The target is a bacterial plasmid stabilization system protein: MERVSYHRLARRELNEAAQYYESESPCLGAAFLDEVEHCTQAIANFPEAAPLITETIRRRLLLRFPYALLYTIKSDRVRVLAVMNLKRRPMYWVGRE

The starting design is an 86-residue minibinder: MTRRDILYDEIAPLLKRFGNKFSPEFRRELDAIFFGGSAFVFDDEDEDAERILYRLAKYHFRKLLEKYRDQFTDGDLREFERLLDR

Predicted starting complex, target first:
């Protein structure tokens, strides 16, 4: 199982999304975080399963929410670079390491 | 001391006060929530990381109470819910 770390801005994106969903319905923000946790575990177990969208960045879609985890595989860990809202403009994450 | 640790410290005395209380299965699952580690492994504990872990612990504990609700009275459940709404 690979070690997984989150870029500081990806952590912020997680909290912003969770706050948004919690304002929409009770417990929905926590359900979002729970699904992200399951996806993070899947990435840790099978880091190469999700398709590449660049030479190094992979994208794994969430099941119930219009979000994806963007990540790269490093020598000693997997690094989640963004928690991307699929309904927003892409590419704001370019340059993150 | 994180907000998750504080939450656990508030829950534990209530569990003891409710005598006879807890199947080994409930206790094992409770321990996993607060001490079992998460797929969210953060290299450092910034404010965002702490908030994420706290929200998840609250969510999983609420689900645990629902799963084992027959071990608790309605009064017990209301006390736990009051802590979770803080």
């Amino acid at each position: 199982m690979e070690r997984v770390s989150y870029h500081r801005l990806a952590r912020r994106e997680l909290n912003e999304a969770a706050q948004y969903y919690e304002s929409e319905s009770p417990c929905l923000g926590a359900a979002f975080l729970d699904e992200v946790e399951h996806c993070t575990q899947a990435i840790a177990n099978f880091p190469e399963a999700a398709p590449l969208i660049t030479e190094t960045i992979r994208r794994r879609l969430l099941l119930r929410f219009p979000y994806a985890l963007l990540y790269t595989i490093k020598s000693d860990r997997v690094r989640v670079l963004a928690v991307m809202n699929l309904k927003r403009r892409p590419m704001y994450w370019v340059g993150r390491e | 001391m994180t907000r998750r640790d504080i939450l656990y410290d508030e829950i534990a005395p209530l569990l003891k006060r409710f005598g006879n209380k807890f199947s080994p299965e409930f206790r094992r699952e409770l321990d996993a929530i607060f001490f079992g580690g998460s797929a969210f492994v953060f290299d450092d504990e910034d404010e965002d990381a702490e908030r994420i872990l706290y929200r998840l612990a609250k969510y999983h504990f609420r689900k645990l109470l629902e799963k084992y609700r027959d071990q608790f009275t309605d009064g017990d459940l209301r006390e736990f819910e009051r802590l979770l709404d803080r």

The target's site is mostly helical. It has a basic side at R8, R11 and R12, acidic groups at E22, D34 and E37, and nonpolar surface from L14, A18, A30, L33, V36 and the strand residue Y6. The binder meets it with a loop and its third helix. All structures and binding outcomes described here are computed, not measured.

What happens with Y59->A, which trims a helix 3 tyrosine lying against the target's A30 and D34? The change is predicted to boost binding, and this candidate becomes the current lead. Alanine still touches A30, while the binder's R55 leaves the target's L33 for N15, Q19 and a salt bridge with E22. Removing the ring may let the helix settle more comfortably.

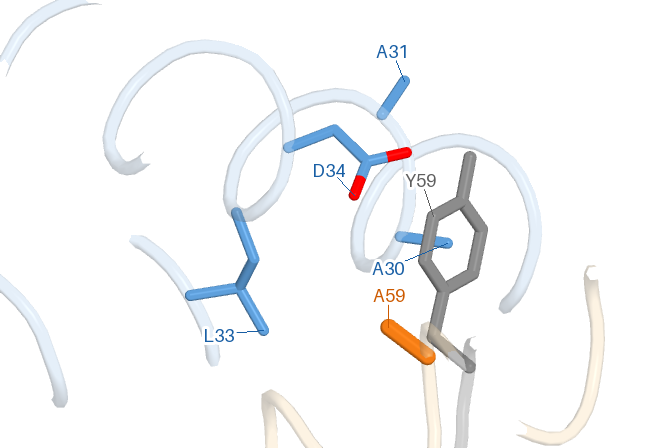
Y59->A is shown with the old side chain in gray, the new one in orange, and the target's A30, A31, L33 and D34 in blue. Throughout, dashed lines are the polar contacts of just the one model drawn; the description keeps to bonds found in a majority of the models.

How does D44->Q fare, given that this loop aspartate forms a salt bridge with the target's R11? Predicted affinity is much lower, and no reliable bound arrangement emerges. Glutamine is longer and uncharged, so it probably makes a poor partner for the arginine.

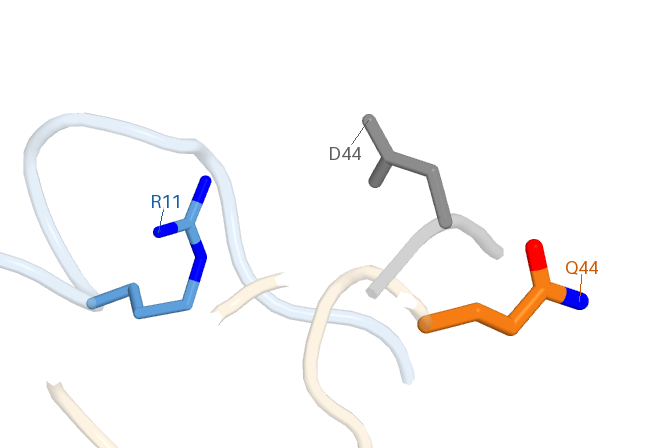
D44->Q appears beside the target's R11.

What about K63->R, where a helix 3 lysine pairs with the target's D34? Predicted binding is essentially unchanged, so the lysine stays. Arginine makes the same salt bridge, suggesting that either positive group serves.

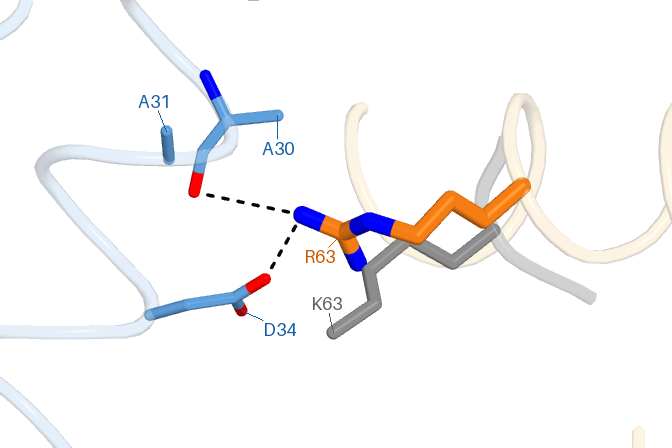
K63->R is drawn with the target's A30, A31 and D34.

What follows from F42->Q, which replaces a loop ring resting on the target's Y6 and R11? It is expected to hurt badly, and the binder cannot be placed with confidence. A polar amide likely cannot replace the broad face that phenylalanine offers to tyrosine and arginine.

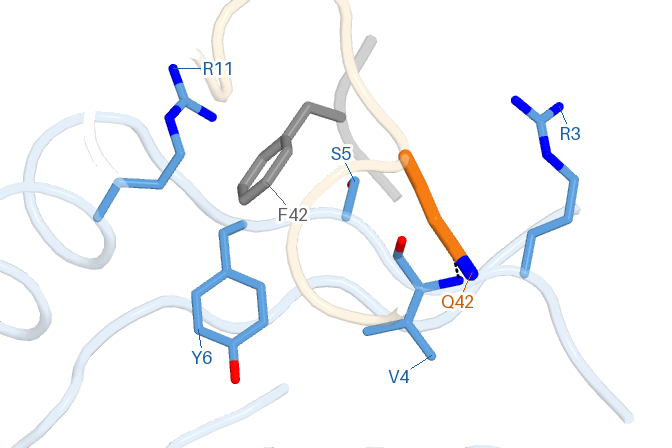
F42->Q is shown near the target's Y6 and R11.

Does D48->N matter, when this helix 3 aspartate touches the target's R11, pairs with R12 and hydrogen bonds to N15? The predicted effect is negative. Asparagine keeps the packing and hydrogen bonds but loses the R12 salt bridge, which points to the charge as useful.

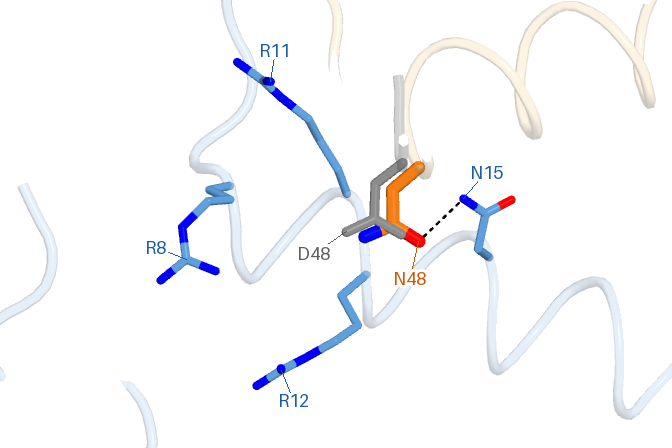
D48->N sits among the target's R8, R11, R12 and N15.

What does D43->A + D48->I + L56->E + R62->L do? In the current lead, D43 pairs with the target's R77, D48 engages its R11, R12 and N15, L56 lies on its E37, and R62 grazes its P26. The combination is predicted to diminish binding sharply, leaving no dependable pose. Lost salt bridges and a new acid beside E37 are plausible causes, though their effects cannot be separated.

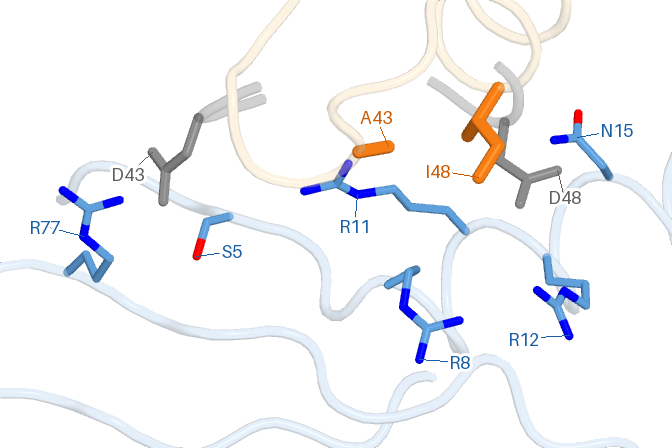
D48->I and D43->A are overlaid on the earlier pose, near the target's R11, R12, N15 and R77.

How does the loop respond to S38->T + F40->V + F42->L + D43->R? S38 hydrogen bonds to the target's E37, F40 contacts its Y6, L14, V36 and E37, F42 meets its Y6 and R11, and D43 pairs with its R77. Predicted affinity is far lower, and the binder's placement becomes uncertain. Removing both rings while reversing a charge may disturb the loop too much.

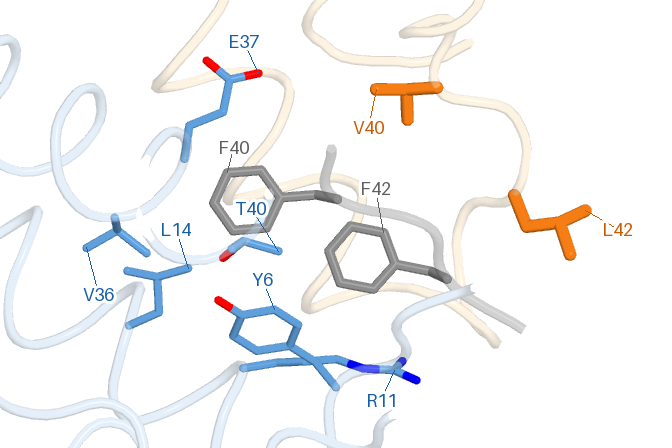
F40->V and F42->L are superimposed on the earlier pose, with the target's Y6, R11, L14, V36, E37 and T40.

And F40->I alone, replacing that same ring against the target's Y6, L14, V36 and E37? This is expected to help, and it joins Y59->A in the current lead. Isoleucine touches the target's Y6, E37 and T40, while the binder's S38 loses its hydrogen bond. A compact branched group may fit better, although the contacts do not clearly explain the gain.

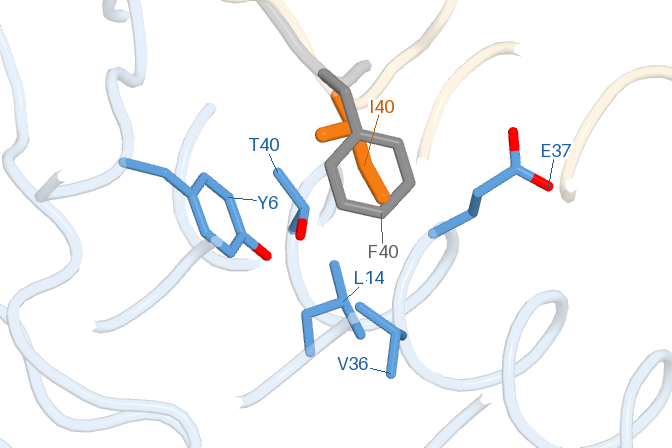
F40->I is shown with the target's Y6, L14, V36, E37 and T40.

What comes of D46->T, at another loop aspartate that lies against the target's R11 and pairs with its charge? The predicted effect is strongly negative. Threonine makes only a hydrogen bond to R11, and the binder's D48 loses some contact with the target's R12 and N15. The acid probably helps hold this whole stretch in position.

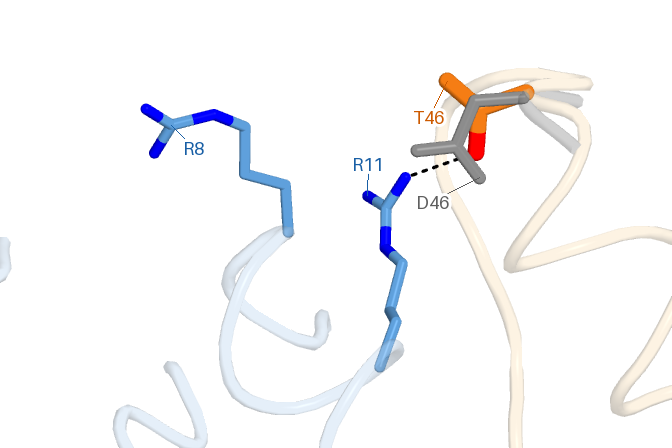
D46->T appears with the target's R8 and R11.

How does the more hydrophobic D44->F + D46->L + I52->L + R55->L compare? Both aspartates pair with the target's R11, while on helix 3, I52 contacts its R11, L14 and N15, and R55 its N15, Q19 and E22. The candidate is expected to hurt binding greatly. The pose shifts: F44 meets the target's Y6, R11 and L14, L52 its N15 and L33, and L55 its E22, G29 and A30. L46 finds no lasting partner and the binder's F42 loses its packing, so the new nonpolar contacts apparently cannot make up for what is lost.

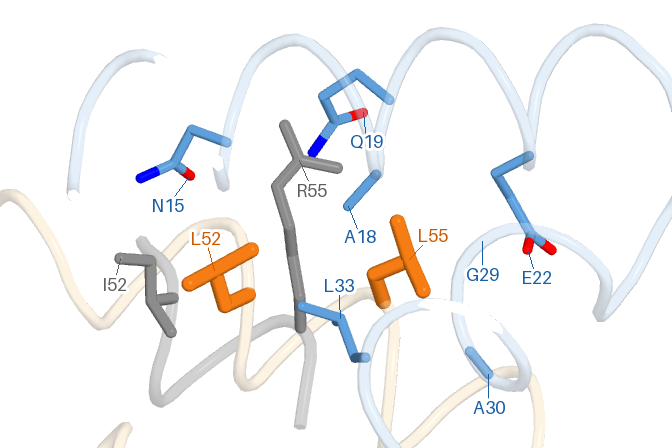
R55->L and I52->L are drawn with the target's N15, A18, Q19, E22, G29, A30 and L33.

What if A49->L enlarges a helix 3 alanine that only brushes the target's R11? Predicted affinity is much lower, with no trustworthy pose. Leucine may crowd the arrangement around that arginine.

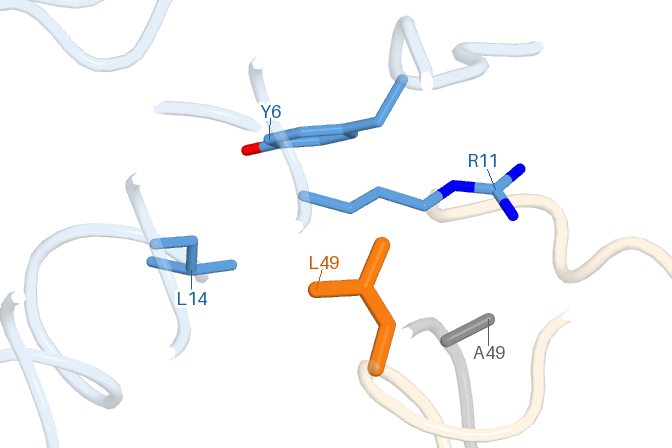
A49->L is shown near the target's Y6, R11 and L14.

What is the effect of R62->D, reversing the charge of a helix 3 residue that rests on the target's P26? It is predicted to diminish binding greatly. Aspartate makes no consistent contact, perhaps because it is too short, and its charge may suit this partly acidic region poorly.

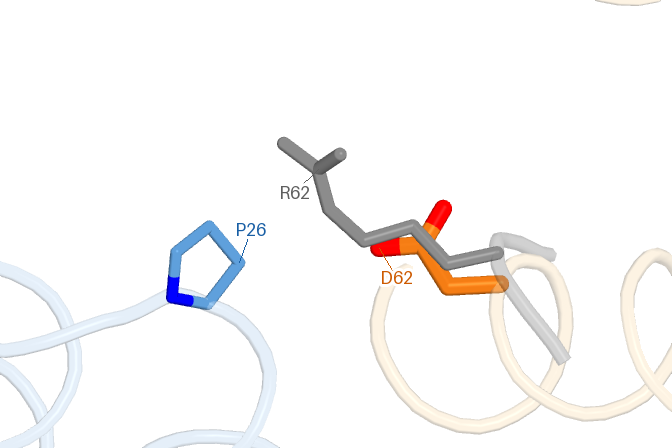
R62->D appears beside the target's P26.

How does a polar group fare with A49->Q, at the alanine that skims the target's R11? The predicted effect is strongly negative. Glutamine gains no stable partner, and loop contacts rearrange, with the binder's I40 leaving the target's T40. The added bulk may displace neighbors without offering anything in return.

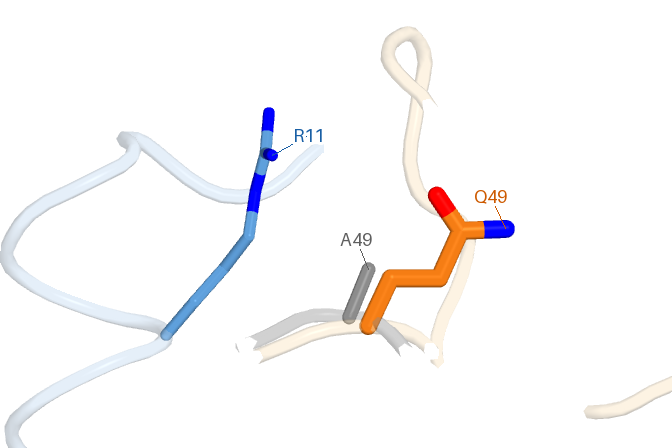
A49->Q is drawn with the target's R11.

What happens when A39->G removes the methyl group of a loop residue touching the target's E37? It is expected to hurt severely, and no convincing complex is modelled. Glycine may both cost packing and make the loop too flexible.

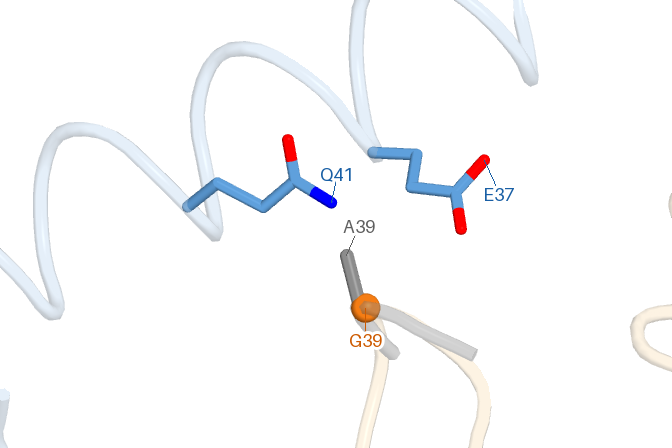
A39->G is shown with the target's E37 and Q41.

What about a ring, A49->Y, in place of alanine's glancing contact with the target's R11? Predicted affinity is lower. Tyrosine holds no steady contact, and the binder's I40 again leaves the target's T40. Alanine seems to fit best, but size alone is not the explanation, since tyrosine costs less than leucine or glutamine.

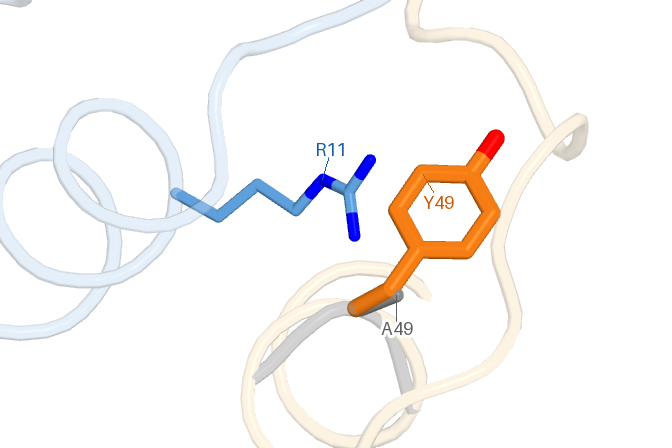
A49->Y appears near the target's R11.

How does helix 3 respond to R51->N + R55->L + A59->G + H60->K? R51 grazes the target's N15, R55 engages its N15, Q19 and E22, A59 touches its A30, and H60 hydrogen bonds to its E37. The set is predicted to boost binding greatly, making this candidate the current lead. L55 spreads across the target's A18, E22, G29, A30 and L33, and K60 forms a salt bridge with its E37, while N51 and G59 make only faint contact. In the loop, S38 regains its hydrogen bond, and A39 takes over the target's T40 from I40. The leucine packing and new charge pair are likely contributors, but no change is tested alone, and R55->L also occurs in an earlier, unfavorable combination.

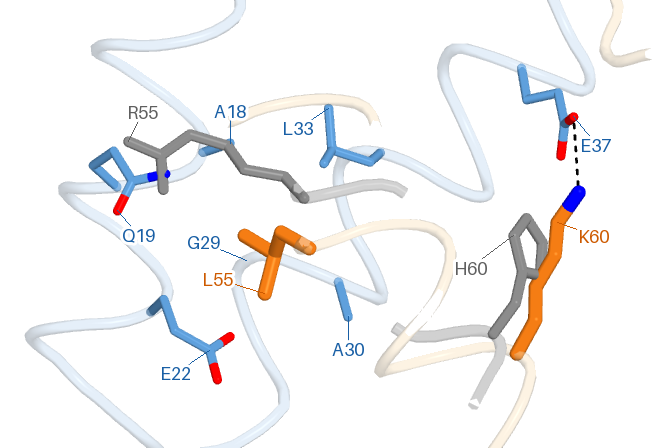
R55->L and H60->K are shown with the target's A18, Q19, E22, G29, A30, L33 and E37.

The best design overall carries F40->I + R51->N + R55->L + Y59->G + H60->K, and its predicted affinity is far higher than that of the start: MTRRDILYDEIAPLLKRFGNKFSPEFRRELDAIFFGGSAIVFDDEDEDAENILYLLAKGKFRKLLEKYRDQFTDGDLREFERLLDR

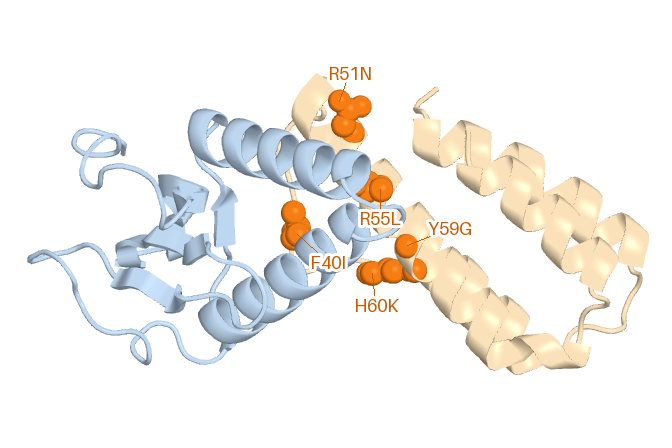
The final complex shows the target in pale blue and the binder in pale orange, with side chains that differ from the start as orange spheres.

For this target, the predictions favor a binder with aspartates at 44, 46 and 48, facing the target's R11 and R12. On the acidic side, they favor lysine at 60 and lysine or arginine at 63, facing the target's E37 and D34. Packing comes from the binder's A39, I40 and aromatic F42 in the loop, and from I52, L55 and L56 on the helix, with a small residue at 59. Support for L55 and K60 comes only from a combined change. The predictions argue against neutralizing those aspartates, making position 42 polar, enlarging A49, putting glycine at 39, or placing an acid at 62.